Variants of a minibinder against a DjlA domain protein

The target was a bacterial co-chaperone DjlA N-terminal domain-containing protein.

Target sequence: MIKSLKTYLDNFLQESPDNDVSNKNKIELATAVLMIEISLADENIGDSEYKIIKNIFLEQFHLDEAEIDELISLAENEVDHAVSLHEFSETINNELSAKEKVKIIENLWRVAYADTYLHKYEEYYIRKIADLLHVSHSDYIKTKLKAEKLIE

Starting binder sequence: SIAALIASRVATFLKGFRKRAKKRKGDGDYEAVLAEAKEDSQQIRALKRLIRKNIDKMSPAEAEALLYGDDDDLFDAEREIYLTRKRIEKLRQ

Structure prediction before any mutation:
Amino acid sequence: MIKSLKTYLDNFLQESPDNDVSNKNKIELATAVLMIEISLADENIGDSEYKIIKNIFLEQFHLDEAEIDELISLAENEVDHAVSLHEFSETINNELSAKEKVKIIENLWRVAYADTYLHKYEEYYIRKIADLLHVSHSDYIKTKLKAEKLIE
Amino acid sequence: SIAALIASRVATFLKGFRKRAKKRKGDGDYEAVLAEAKEDSQQIRALKRLIRKNIDKMSPAEAEALLYGDDDDLFDAEREIYLTRKRIEKLRQ
């Protein structure tokens, strides 16, 4: 029985085969977990923001509604949200390559830009996550610029 | 100003947090340490929420100073709580 979002992520990343299709799924799951936790960093995130993030994942990633709902439910049951990003970053660093981590940052920018506004607060979180994942400043800037071009 | 008020609350919290975190490195009642760390993590979330709600009322320089502190910031405090939890989990095995 899975009791936490961290355990869900650990099991998925450790058990998946290391091939192009599985690596894509790992990157998308890690992106979804991190973005859900960014949204839950504030206790007063509104239901409408959940629906926007959920729809973005349904439209742009290979996650179905049942998976997204389960991830959200697990995240809502997390007792210590303030430290969860550090836990997820440790798992990602242990299981994913530097190239895959750069793709996660690129995807976080894509999700952040998809709700029509880049909020300074989301930019702060993406920067801190990039630091935790050891993504170089050069790669961080490149992923941001690439995501900006995709929404224009 | 809203930014100065928030900065003062963050600074006050971080000052107290540094003292509490230093004490936590000593051996003691693990349940009390975890309960205190949980209270600190809840306070960090409340401060981050306050920043998020007011970030558009700040100049870019004010927002940068709150979010990208040079030494200690709320993110560093979260990392210290995480490390404390991991240390106690290993000791309780």

All structures and effects on binding described here were computed predictions, not measurements.

The first mutant carried S41->D in the binder's second helix, and its predicted affinity fell far below that of the starting design, which remained the template. S41 had hydrogen-bonded to target D80, whereas the mutant could not be placed reliably. Aspartate probably turned that pairing into a repulsion between acids.

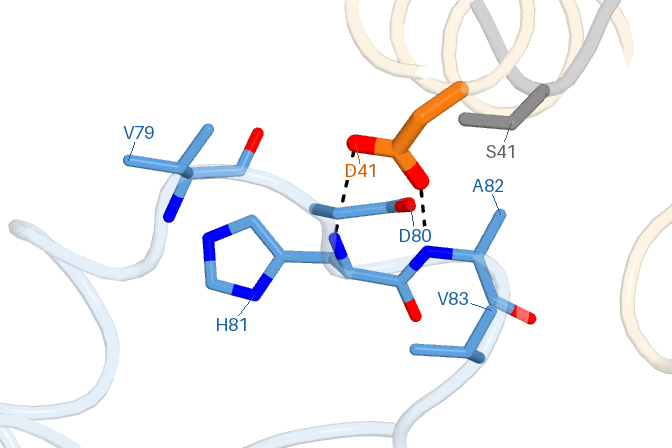
S41->D near target D80 and H81, with the old side chain gray, the new one orange and target residues blue. Each close-up shows one of several predicted models, with close polar atoms joined by dashes; the text goes by what most predictions agree on, which may be fewer bonds.

Once R52->Y was made in the same helix, the binder was predicted to grip far more loosely than the template. R52 had rested against target Y121, and no dependable binding mode emerged with tyrosine. A ring apparently could not replace arginine's flexible reach or positive charge.

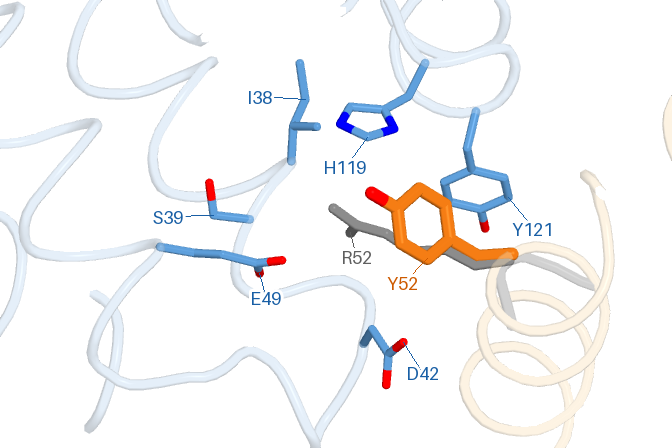
R52->Y laid onto the template's pose, with target D42, E49 and Y121.

With R45->F present, also in helix 2, the modelled hold tightened. Arginine had hydrogen-bonded to the backbone of target A41 and leaned on H81 and A82. Phenylalanine lay against target L40, A41 and H81, while binder R49 gained contact with target E43. This largely nonpolar patch seemed to suit a ring, and the mutant became the template.

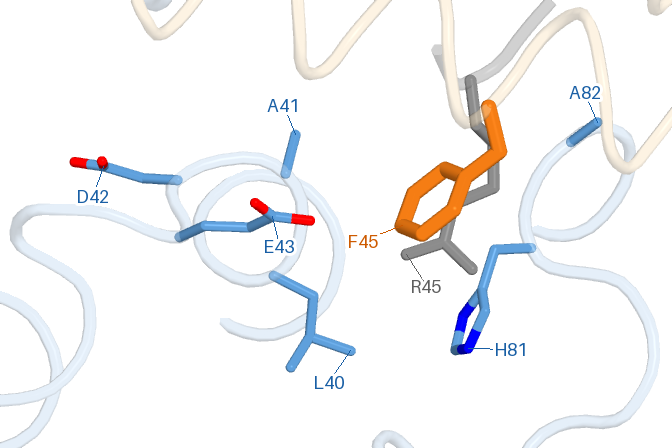
R45->F beside target L40, A41 and H81.

Introducing R49->E one turn along gave a much weaker predicted binder. R49 had touched target A41 and formed a salt bridge with E43. The mutant had no trustworthy placement, plausibly because the reversed charge repelled the target's acidic loop.

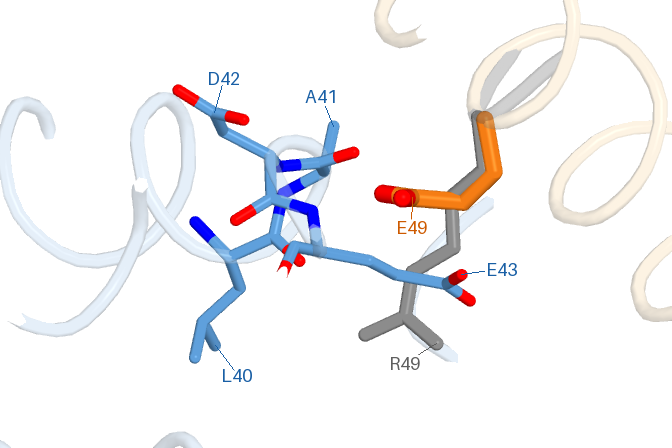
R49->E laid onto the template's pose, with target A41, D42 and E43.

For the K53->D mutant in helix 2, computed affinity fell. Binder K53 had only grazed target N44, so direct contacts did little to explain why the complex became uncertain. Added negative charge near the acidic loop may have been responsible.

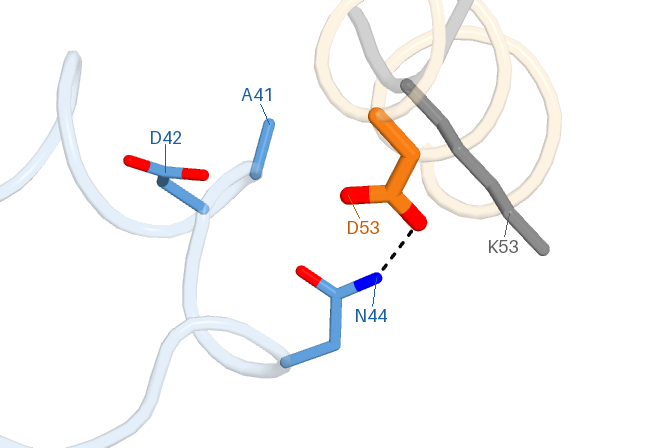
K53->D near target D42 and N44.

With F75->N in helix 3, the binder was expected to grip about as tightly as the template. Phenylalanine had nestled among target H86, Y125, K128 and L132; asparagine instead hydrogen-bonded to target Y124 and K128. Binder E64 and E78 gained salt bridges to target R127 and K128, respectively, while binder K48 left target Y125 and approached the like-charged K128. Gains and losses appeared to cancel, and F75 was retained.

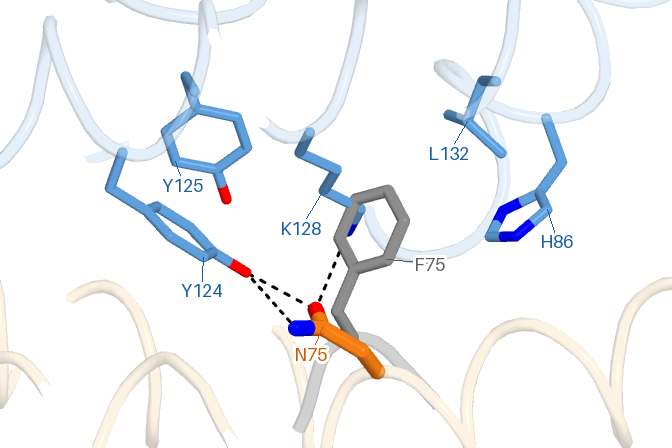
F75->N among target H86, Y124, Y125 and K128.

With F75->E, the predicted hold loosened. No clear arrangement replaced the ring's contacts. A carboxylate was perhaps harder than a neutral amide to bury beside target Y125 and L132.

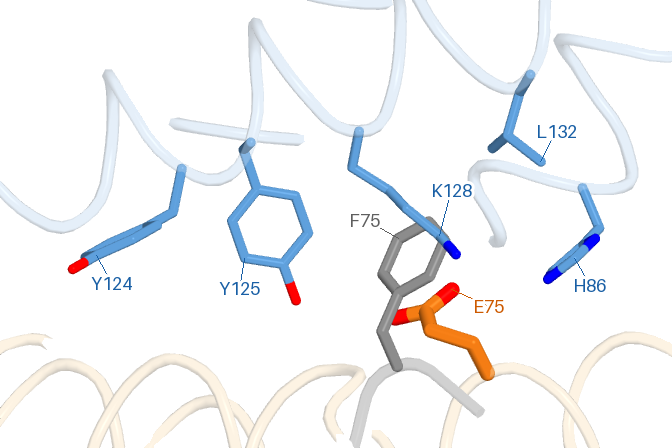
F75->E among target Y125, K128 and L132.

Once R52->L was introduced, the design became a far weaker predicted binder, with no settled position on the target. In this template, R52 had lain against target D42 and Y121 and formed salt bridges with D42 and E122. Leucine offered nothing to those acids, which likely accounted for the loss.

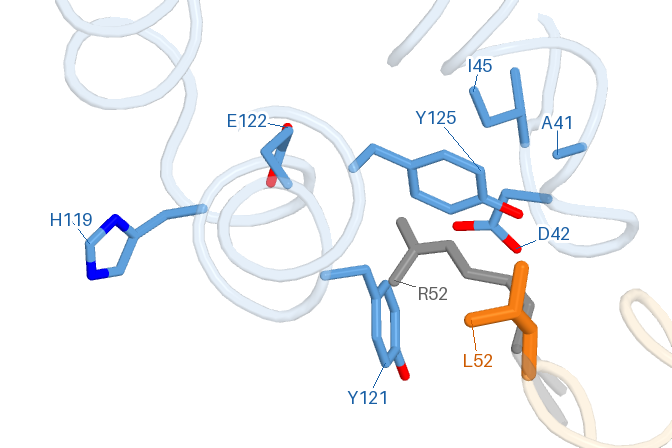
R52->L beside target D42, Y121 and E122.

For Y68->M in helix 3, predicted affinity stayed about level. Methionine preserved tyrosine's contacts with target Y124 and R127 and also reached K128, while binder E64 gained a salt bridge to target R127. A flexible nonpolar chain seemed adequate here, but the swap was not carried forward.

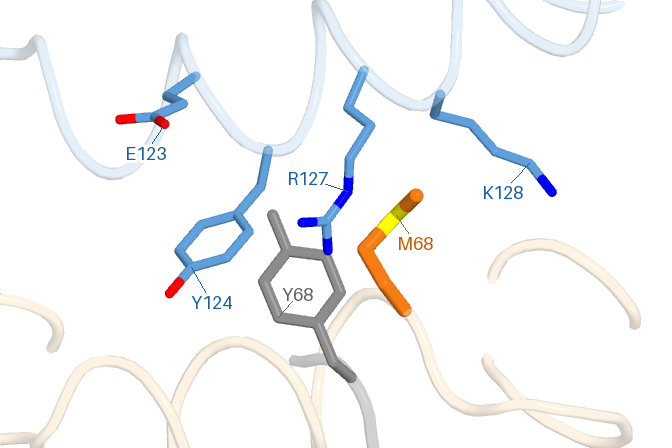
Y68->M with target Y124, R127 and K128.

Once F75->P was made, the binder was expected to grip far more loosely, and its orientation became indeterminate. Proline removed the aromatic ring that had met target Y125 and L132 and, lacking a backbone amide hydrogen, may also have distorted helix 3.

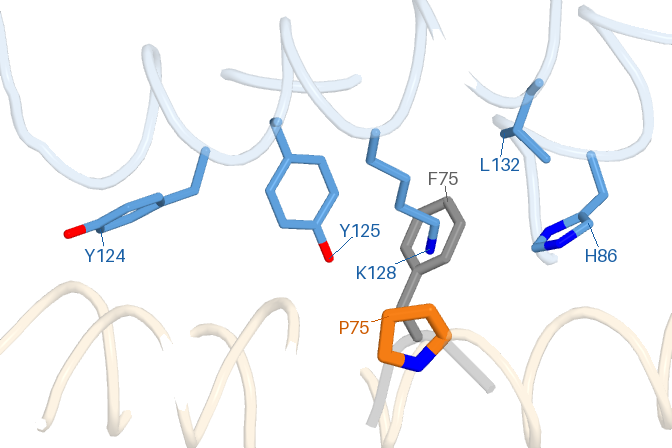
F75->P among target H86, Y125 and L132.

With D56->Y in helix 2, the modelled hold tightened. Aspartate had hydrogen-bonded to target H119, whereas tyrosine found no consistent partner in this mutant, so the contacts left the gain unexplained. The swap joined R45->F in the template.

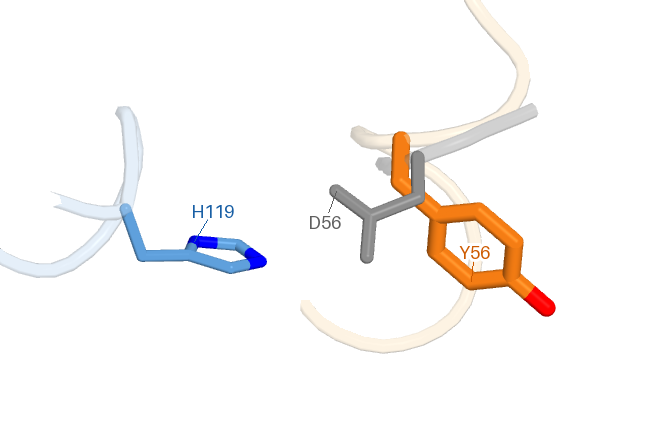
D56->Y near target H119.

Introducing F75->A gave a much weaker predicted binder and no convincing complex. In the current template, the ring had touched target L85, Y124, Y125 and K128. Alanine presumably supplied neither phenylalanine's bulk nor asparagine's compensating hydrogen bonds.

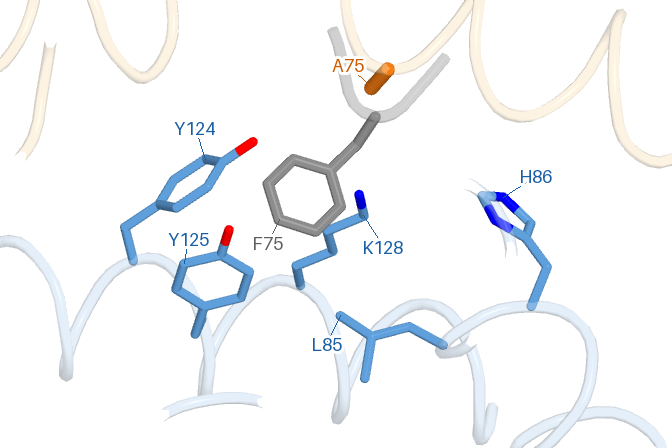
F75->A among target L85, Y124, Y125 and K128.

For K48->I in helix 2, computed affinity fell steeply. Lysine had lain along target Y125 and hydrogen-bonded to it, while the mutant lacked a credible fit. Shorter, branched isoleucine could not supply that bond, which may have mattered in this template.

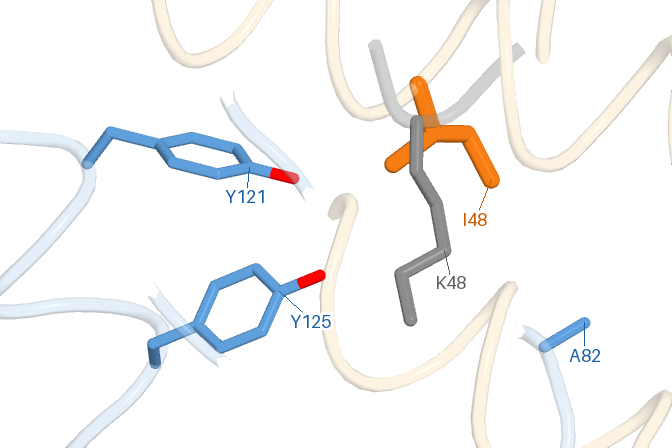
K48->I laid onto the template's pose, with target Y121 and Y125.

Once D73->Y was made in helix 3, the predicted grip was about unchanged. Aspartate's hydrogen bond to target Y124 and salt bridge to K128 disappeared, and tyrosine made no lasting contact. Binder D71 engaged target Y124 instead, possibly compensating. The swap was not kept.

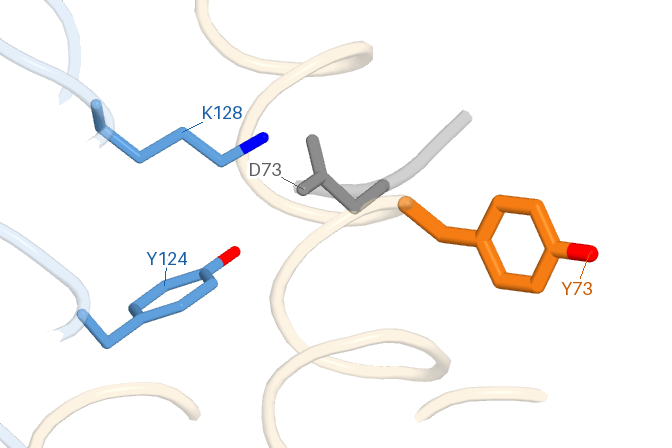
D73->Y near target Y124 and K128.

With D71->L in the same helix, the computed hold tightened greatly. Aspartate had lacked a regular partner in the template, whereas leucine settled against target Y121, Y124 and Y125, probably shielding their rings from water. Binder D72 gained a hydrogen bond to target Y124 and a salt bridge to K128. Binder K48 lost its contacts with target Y125, suggesting that they were now dispensable. This mutant became the template.

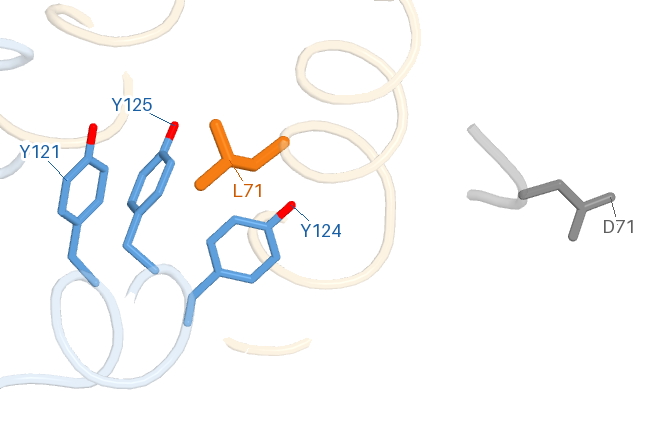
D71->L with target Y121, Y124 and Y125, the old binder laid onto the new pose.

Introducing Y82->S farther along helix 3 produced a weaker predicted binder. Tyrosine had covered target V83, H86 and E87 and hydrogen-bonded to E90; serine touched and hydrogen-bonded to E87 alone. Binder I81 also lost target V83, and new contacts from helix 2 apparently could not offset the reduced coverage.

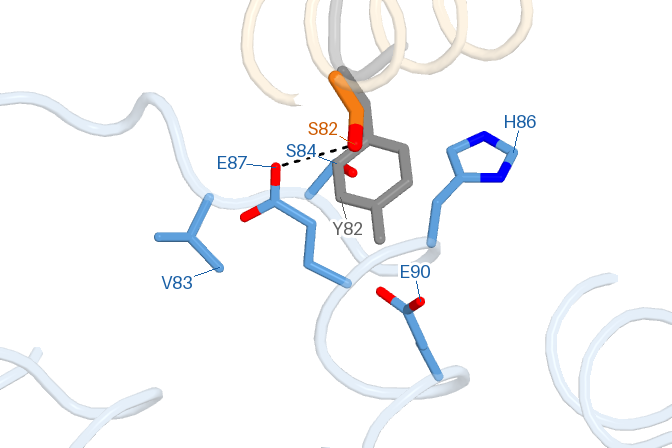
Y82->S beside target V83, H86, E87 and E90.

For I51->V in helix 2, modelled affinity stayed roughly level. Isoleucine had merely brushed target Y121, while valine sat against it. Either branched side chain seemed sufficient, and I51 was retained.

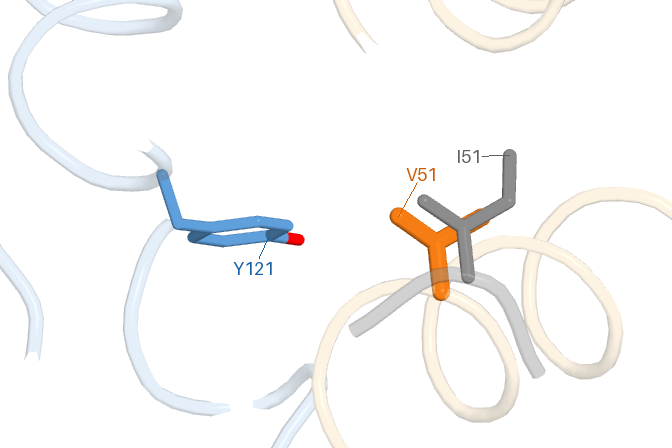
I51->V beside target Y121.

When R52->L was made again, in the updated template, the binder was predicted to grip far more loosely. Arginine had formed salt bridges with target D42, E49 and E122, and leucine left no well-defined complex. The improved packing elsewhere apparently did not replace that charge pairing.

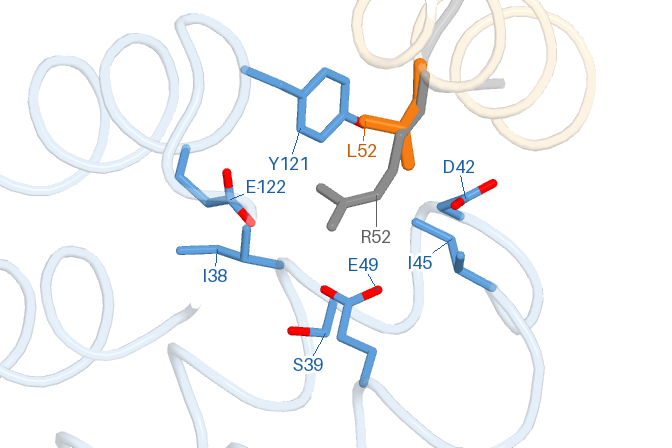
R52->L laid onto the template's pose, with target D42, E49 and E122.

The best design combined R45->F, D56->Y and D71->L and was predicted to bind far better than the starting design.

Final binder sequence: SIAALIASRVATFLKGFRKRAKKRKGDGDYEAVLAEAKEDSQQIFALKRLIRKNIYKMSPAEAEALLYGDLDDLFDAEREIYLTRKRIEKLRQ

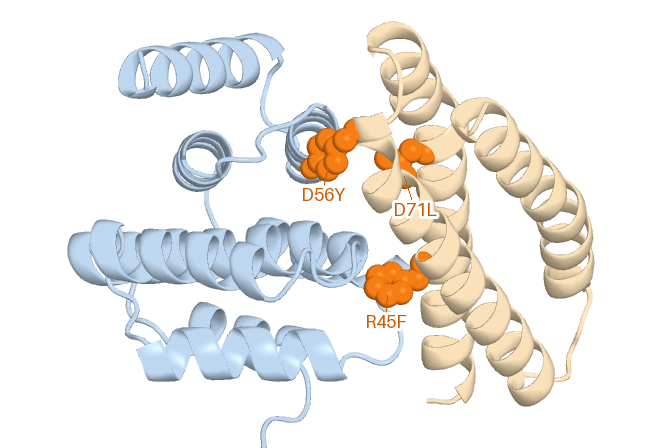
The final complex, with the target pale blue, the binder pale orange and the changed side chains as orange spheres.

The predictions favored a binder that covered the target's nonpolar surfaces: L71 against target Y121, Y124 and Y125, F45 against target L40 and H81, and Y82 across target V83 and H86 with a hydrogen bond to E90. Binder position 75 accepted phenylalanine or a hydrogen-bonding asparagine. Tyrosine was preferred at 56 and touched target H119 in the final complex, while binder positions 51, 68 and 73 tolerated the swaps tried.

The predictions also favored arginine at binder position 52, facing target D42, E49 and E122. The changes they disfavored were acids at binder positions 41, 49, 53 and 75, leucine or tyrosine at 52, alanine or proline at 75, serine at 82 and, at least before L71 was present, isoleucine at 48.